The target was a cytochrome b5 heme-binding domain-containing protein from leotiomyceta: MSLIRMMIGVDGGKCYVAIKGKVYDVTGNKAYQPGGSYHVFAGKDASRALGKTSTKPEDVQADWSDLDDKEKGVLEDWVTFFSKRYNIVGVVEGATNLG

The starting design was a 69-residue minibinder: QKMTLAKAWRAMMLLVDELPDEYQSQANKEELRFIEDYKENGGKESPEELLKKFKKLIKKVKEKMKKKQ

The two are predicted to dock like this:
């Protein structure tokens, strides 16, 4: 599953973002590629950051155990949003942040 | 029904998607600036007001596109 760190949208390569154990293919959105505004999420798990509505690098992590109920709902809405926009290309093996 | 910051952010992402690629990079930078400013202001401005300001920005970008045609 470390493949996510290699999928950061370099020229000709795929770009992936993980959310709640699902890996989304965001390659078609240049904002995730190097130099793009969302590149902080590229090749990483954005679960905590999306639940917190944060773009800070320190919040880009899989551990969302400190989210309150409202933030968990926000994260679920993000999962719905990503699922409508991007193909799910895999699941993170051994994920502990599924819920 | 009150809009959350996250919902406003998703709406902003959709507005950026409507722009030609050459305008998207700068629009995404403005989008993030709007989000961070909101968080620093502690909600002094509502998410609805934030989105309205972003829509005006996108409208200006679209007007620039027309003038280049």
């Amino acid at each position: 599953m470390s493949l996510i760190r290699m999928m950061i949208g370099v020229d000709g390569g795929k770009c992936y973002v993980a959310i709640k154990g699902k890996v989304y293919d965001v390659t078609g959105n240049k904002a995730y590629q190097p130099g793009g505004s969302y590149h902080v999420f590229a090749g990483k798990d954005a679960s905590r950051a999306l639940g917190k509505t944060s773009t800070k690098p320190e919040d880009v992590q899989a551990d969302w155990s400190d989210l309150d109920d409202k933030e968990k709902g926000v994260l679920e809405d993000w999962v719905t949003f990503f699922s409508k926009r991007y193909n799910i290309v895999g699941v993170v093996e051994g994920a502990t942040n599924l819920g | 029904q009150k809009m959350t910051l996250a919902k406003a952010w998703r709406a902003m992402m959709l507005l950026v998607d409507e722009l030609p690629d050459e305008y998207q990079s700068q629009a995404n930078k403005e989008e993030l600036r709007f989000i961070e400013d909101y968080k620093e202001n502690g909600g002094k401005e509502s998410p609805e007001e934030l989105l309205k300001k972003f829509k005006k920005l996108i409208k200006k970008v679209k007007e620039k596109m027309k003038k280049k045609q």

The site on the target combined a helical face (Val74, Asp77, Trp78, Phe81, Arg85) with Asn29, Lys30, Ala31 and loops carrying Ser37, Tyr38, Thr53 and Thr55. At the start, binder helix 1 laid Trp9, Arg10, Met13 and Leu14 against the site's aromatic rings, while helix 2 met the loops. All structures were computed, and every change in binding reflects a prediction model's assessment of the interface, with nothing measured.

## R10M/D21E

Predicted affinity was higher for R10M/D21E than for the starting design. In helix 1, Met10 lay against the target's Asp77, Trp78 and Phe81 as arginine had, offering the rings an uncharged side chain. In helix 2, the longer Glu21 formed a salt bridge with target Lys30, which aspartate had only grazed. Binder Lys29 lost its backbone hydrogen bond to target Ser37. Either swap could explain the gain, and this mutant became the parent sequence.

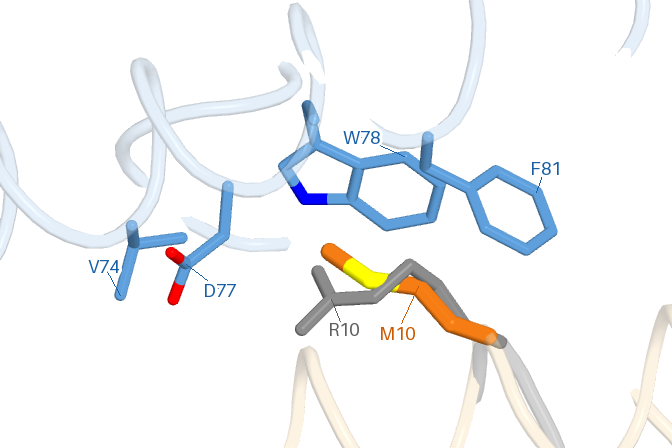
R10M, with the old side chain gray, the new one orange, and target Val74, Asp77, Trp78 and Phe81 blue. Throughout, dashed lines are the polar contacts of just the one model drawn; only those that persist from model to model count as bonds in the text.

## A6K/K7H

With A6K/K7H, predicted affinity was far lower. In the parent sequence, Ala6 sat against target Val74 and Trp78, and Lys7 against target Asp77. The mutant could not be placed reliably. Lysine may have been too long and polar for the alanine's niche, though the histidine could also have contributed.

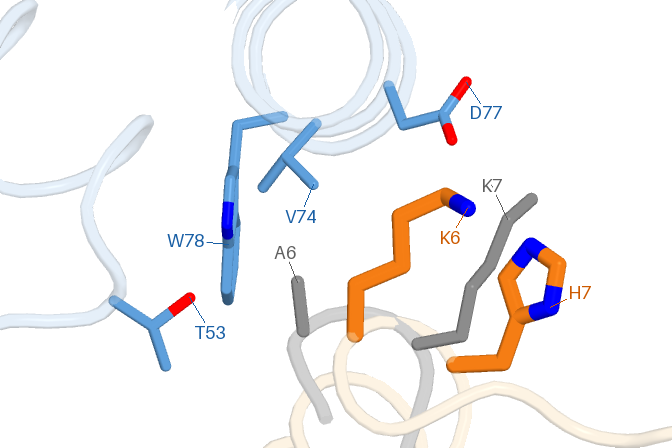
A6K/K7H beside target Thr53, Val74, Asp77 and Trp78.

## E31F

The single swap E31F gave much lower predicted affinity. Glu31 in helix 2 had hydrogen-bonded to target Tyr38, whereas phenylalanine could only rest against it. Binder Ala6 and Lys7 also lost contact with target Trp78 and Asp77, respectively. Although helix 2 gained some packing on the loops, this apparently did not make up for the losses.

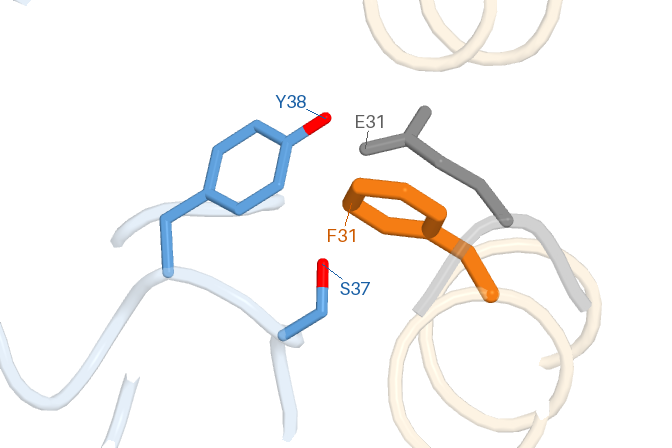
E31F with target Ser37 and Tyr38.

## M10Y/E21W

M10Y/E21W came out far lower in predicted affinity and had no dependable binding geometry. Tryptophan could not keep binder Glu21's salt bridge to target Lys30, and a rigid tyrosine may have fitted poorly where Met10 had met the target's Trp78 and Phe81.

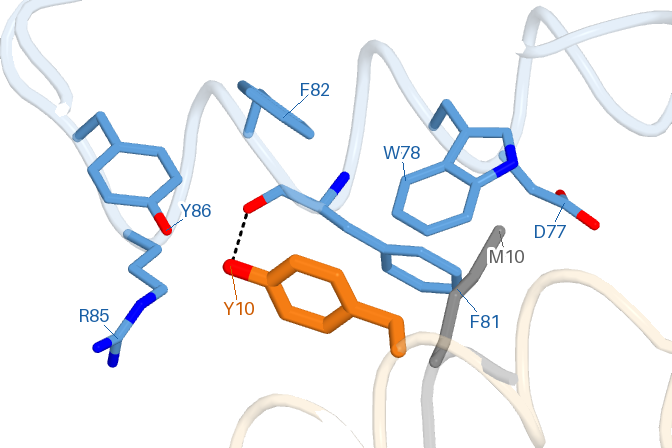
M10Y among target Asp77, Trp78, Phe81, Phe82, Arg85 and Tyr86.

## L14G/E21D

L14G/E21D lowered predicted affinity. Glycine removed the binder side chain that had covered target Phe81, and it generally destabilizes helices. The shorter Asp21 gave up the salt bridge to target Lys30. Both losses were plausible causes, and a new hydrogen bond from binder Trp9 to target Tyr38 did not offset them.

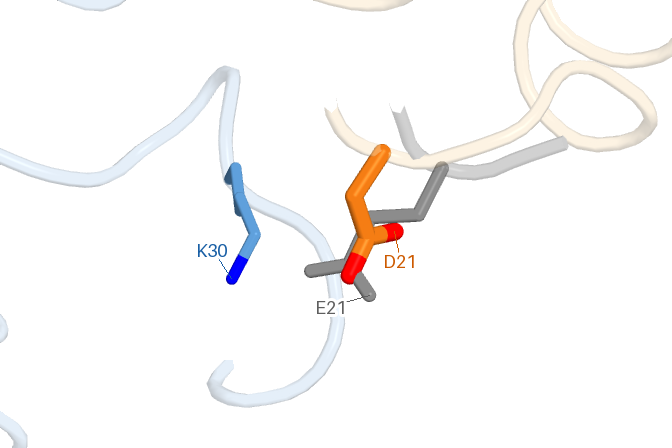
E21D next to target Lys30.

## M10L/K39Y

Predicted affinity was much lower for M10L/K39Y, whose position on the target was uncertain. Lys39 in helix 2 had donated a hydrogen bond to the backbone of target Thr53. Tyrosine may have been unable to reproduce it, or branched Leu10 may have fitted the target's rings less well than methionine.

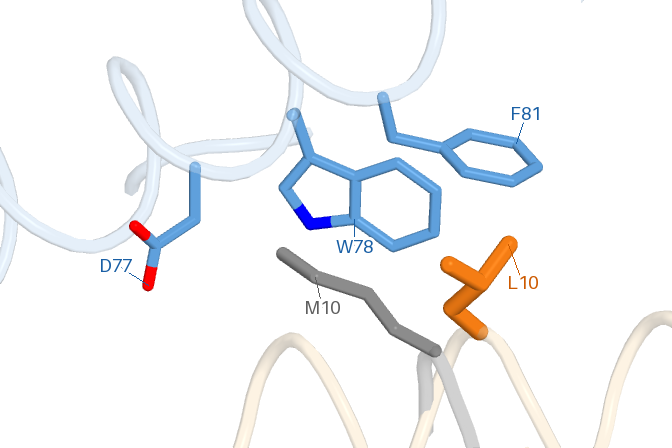
M10L with target Asp77, Trp78 and Phe81.

## M13H

M13H alone sharply lowered predicted affinity. Binder Met13 had spanned the target's Tyr38, Trp78 and Phe81, but histidine no longer reached Trp78. Binder Lys7 also came away from target Asp77. This aromatic cluster seemed to prefer a flexible, nonpolar chain to a polar ring.

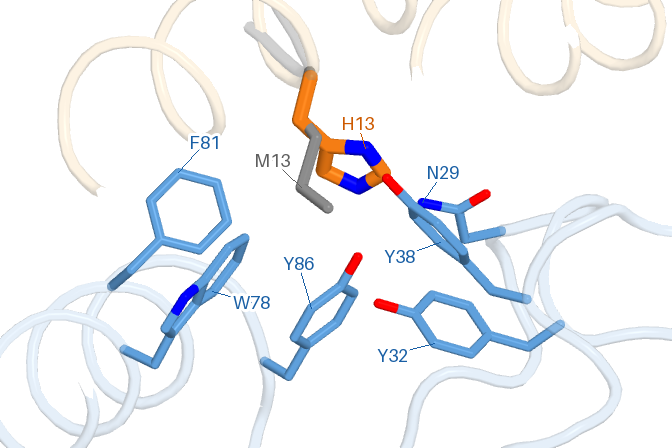
M13H amid target residues including Tyr38, Trp78 and Phe81.

## E36D

E36D left predicted affinity about the same. In the parent sequence, Glu36 of helix 2 only brushed target Thr55, and aspartate did likewise, so shortening the acid probably had little to disturb. The swap was not kept.

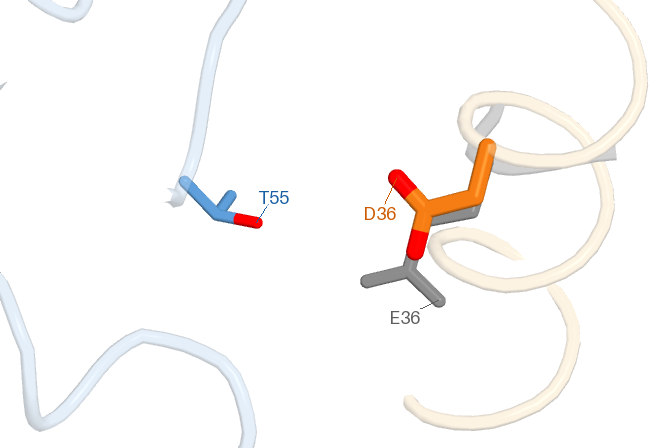
E36D near target Thr55.

## W9Y/M13F

The W9Y/M13F mutant had far lower predicted affinity and yielded no trustworthy complex. Binder Trp9 had stretched across target Thr53, Thr55 and Trp78. Tyrosine offered less surface there, while phenylalanine put a stiff ring in Met13's place among the target's aromatics. Either could have spoiled the fit.

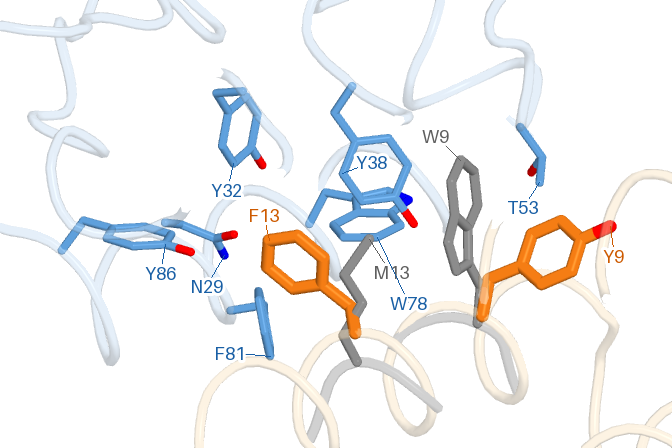
W9Y/M13F with target residues including Tyr38, Thr53, Trp78 and Phe81.

## M10I/L32I

For M10I/L32I, predicted affinity was far lower. Binder Ile10 retained target Trp78 and Phe81 but lost Asp77, while binder Ile32 touched target Tyr38 as well as Ser37. These modest changes did not readily explain so large a drop. Isoleucine branches close to the backbone, which may have suited the helices poorly.

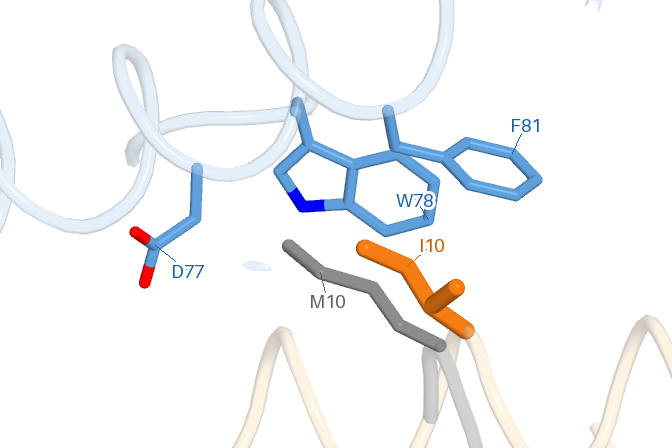
M10I facing target Asp77, Trp78 and Phe81.

## K2P/D17E

K2P/D17E had higher predicted affinity and became the parent sequence. Binder position 2, in the N-terminal loop, made no lasting target contact before or after. Glu17 in helix 1 kept the salt bridge that aspartate had made with target Arg85. The contacts therefore left the gain unexplained.

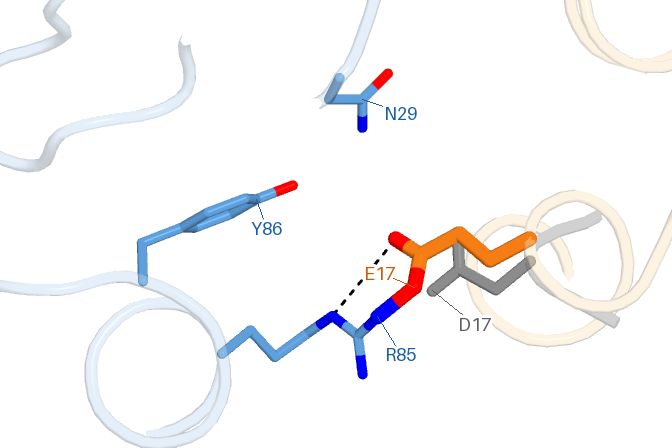
D17E beside target Asn29, Arg85 and Tyr86.

## N28D

Against the new parent sequence, N28D was lower in predicted affinity. Asn28 in helix 2 had hydrogen-bonded to target Tyr38. Aspartate instead touched target Ala31 and bonded through its backbone to target Ser37, and binder Leu32 lost contact with Tyr38. Binder Trp9 gained contacts with that tyrosine, but these apparently could not replace those from helix 2.

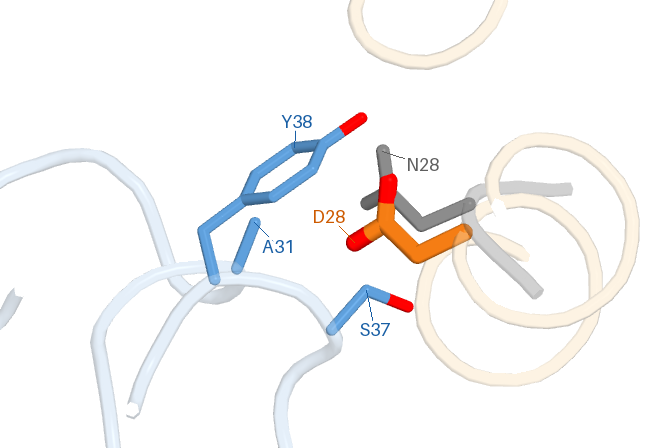
N28D with target Ala31, Ser37 and Tyr38.

## L32A

Lower predicted affinity followed L32A. Leucine in helix 2 had leaned on target Ser37 and Tyr38, which alanine scarcely reached, and binder Asn28 lost its hydrogen bond to Tyr38. The larger side chain probably helped seat the helix on this loop.

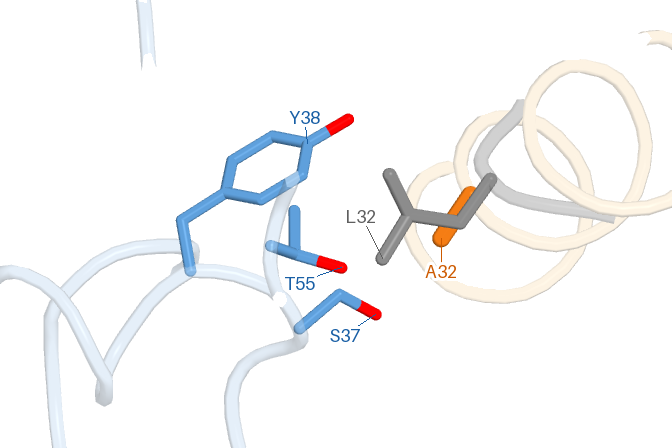
L32A near target Ser37, Tyr38 and Thr55.

## L5M/E17D

Predicted affinity was essentially unchanged by L5M/E17D, which was not carried forward. Binder Met5 met target Thr53 as leucine had, and Asp17 preserved the salt bridge to target Arg85. Binder Lys39 shifted its hydrogen bond along the target backbone from Thr53 to Lys52. Unless the swaps offset each other, the length of the acid at position 17 mattered little.

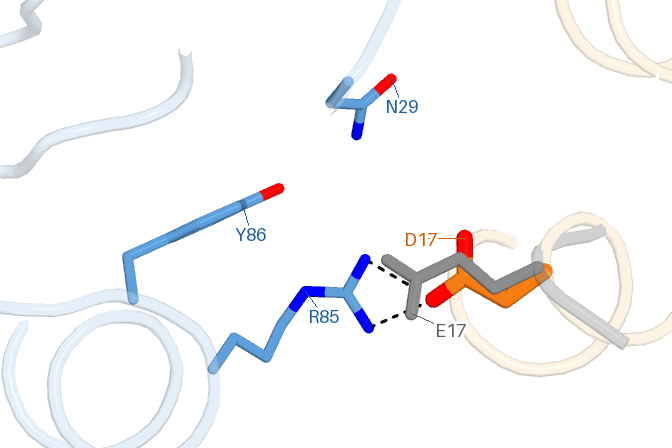
E17D with target Asn29, Arg85 and Tyr86.

## N28H

N28H gave higher predicted affinity and entered the parent sequence. Histidine kept the hydrogen bond to target Tyr38 and also packed against it, although binder Leu32 lost its own contact with that residue. Together with N28D, this suggested that position 28 benefited from holding the bond while adding ring surface.

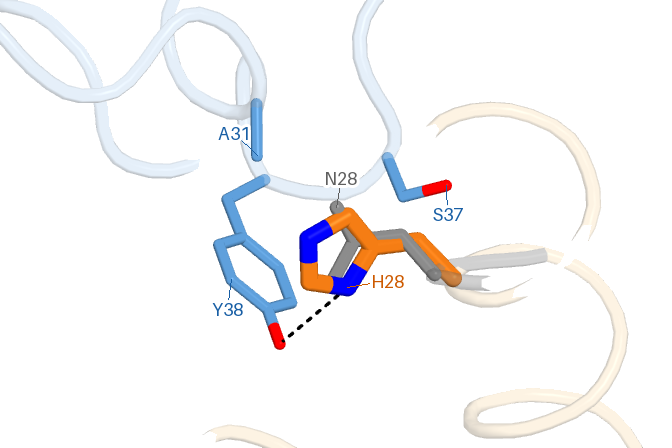
N28H beside target Ala31, Ser37 and Tyr38.

## S25E

S25E made no appreciable difference to predicted affinity. Ser25 in helix 2 had hardly reached target Ser37, whereas glutamate lay against target Gly36 and Ser37 and hydrogen-bonded to the serine's backbone and side chain. Binder Ala6 lost contact with target Trp78. The cost of ordering and desolvating a glutamate may have cancelled the new bonds, and the parent sequence kept Ser25.

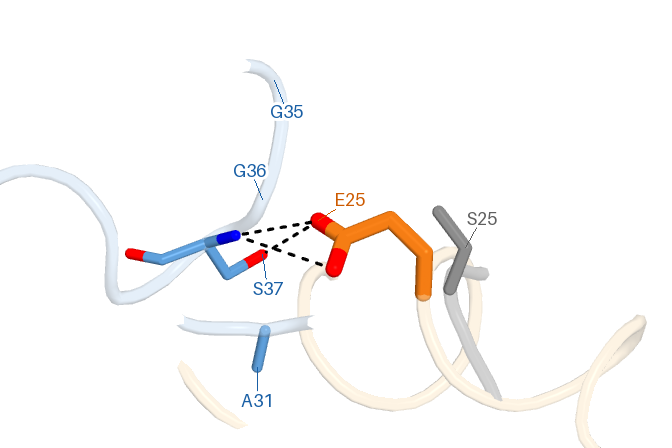
S25E alongside target Ala31, Gly35, Gly36 and Ser37.

## Q1S/E17Y

Predicted affinity was higher with Q1S/E17Y, and both swaps were kept. Binder residue 1 had no persistent target contact in either form. Tyr17 replaced the salt bridge to target Arg85 with packing against it, and added a hydrogen bond to target Asn29. Some packing was lost, between binder Ala6 and target Trp78 and between binder Glu31 and target Tyr38. Aromatic rings pair well with arginine, making the tyrosine the likelier cause, though it was not tested alone.

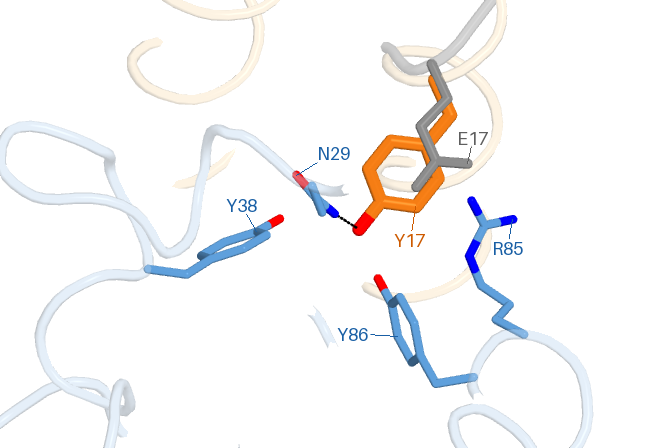
E17Y among target Asn29, Tyr38, Arg85 and Tyr86.

## L5I/L14V

L5I/L14V was far lower in predicted affinity than the parent sequence. Binder Ile5 kept target Thr53 and added Val74, but the shorter Val14 lost target Phe81, and binder Tyr17 let go of target Asn29 and Arg85. As with L14G, this hinted that leucine's reach mattered, although both mutants carried a second swap.

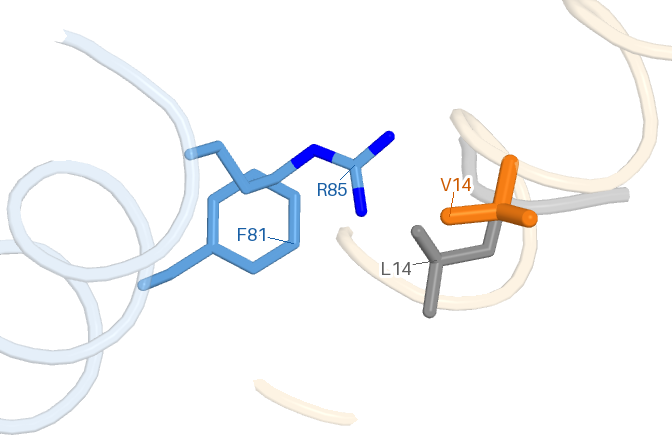
L14V with target Phe81 and Arg85.

## W9L

W9L made predicted affinity much lower, and no reliable bound arrangement emerged. Leucine is nonpolar but probably too small to bridge the target's Thr53, Thr55 and Trp78 as the binder's indole ring had.

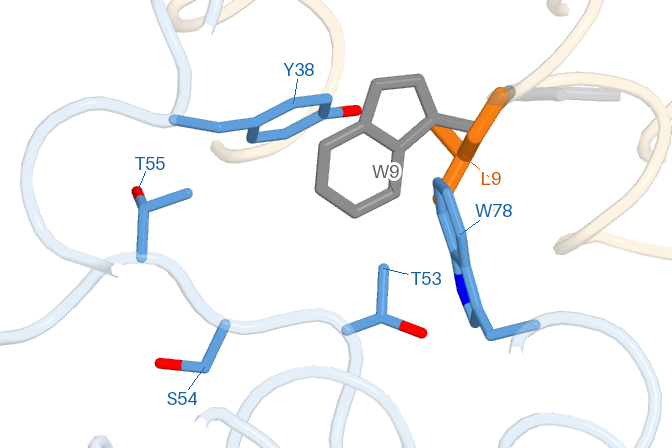
W9L facing target Tyr38, Thr53, Ser54, Thr55 and Trp78.

## The resulting design

The best design was the mutant from the Q1S/E17Y step. It carried Q1S/K2P/R10M/D17Y/D21E/N28H relative to the start, with far higher predicted affinity and a confidently modelled interface.

Its sequence was: SPMTLAKAWMAMMLLVYELPEEYQSQAHKEELRFIEDYKENGGKESPEELLKKFKKLIKKVKEKMKKKQ

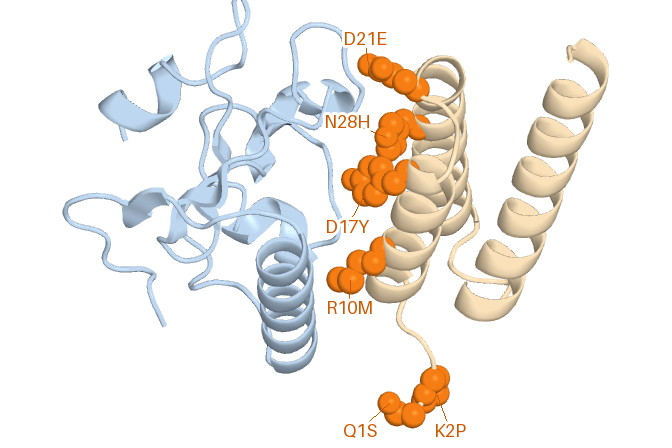
The final complex, with the target pale blue, the binder pale orange, and side chains that differ from the start as orange spheres.

## What the target favored

The predictions favored a nonpolar face on binder helix 1 against the target's Tyr38, Trp78 and Phe81. Single swaps supported a broad tryptophan at position 9 and a flexible methionine at 13. Paired swaps pointed, less firmly, to a small alanine at 6, methionine at 10 and leucine at 14.

Around that core, the favored binder engaged target Tyr38 through hydrogen bonds from His28 and Glu31, with Leu32 resting on target Ser37. It also set Tyr17 against target Asn29 and Arg85, Glu21 against target Lys30, and Lys39 against the backbone of target Thr53, though none of these was isolated. Binder positions 25 and 36 were indifferent to the swaps tried.

The predictions argued against shrinking binder residues 9, 14 or 32, replacing the methionines at 10 and 13 with rings (or, at 10, branched chains), and giving up helix 2's hydrogen bonds to target Tyr38.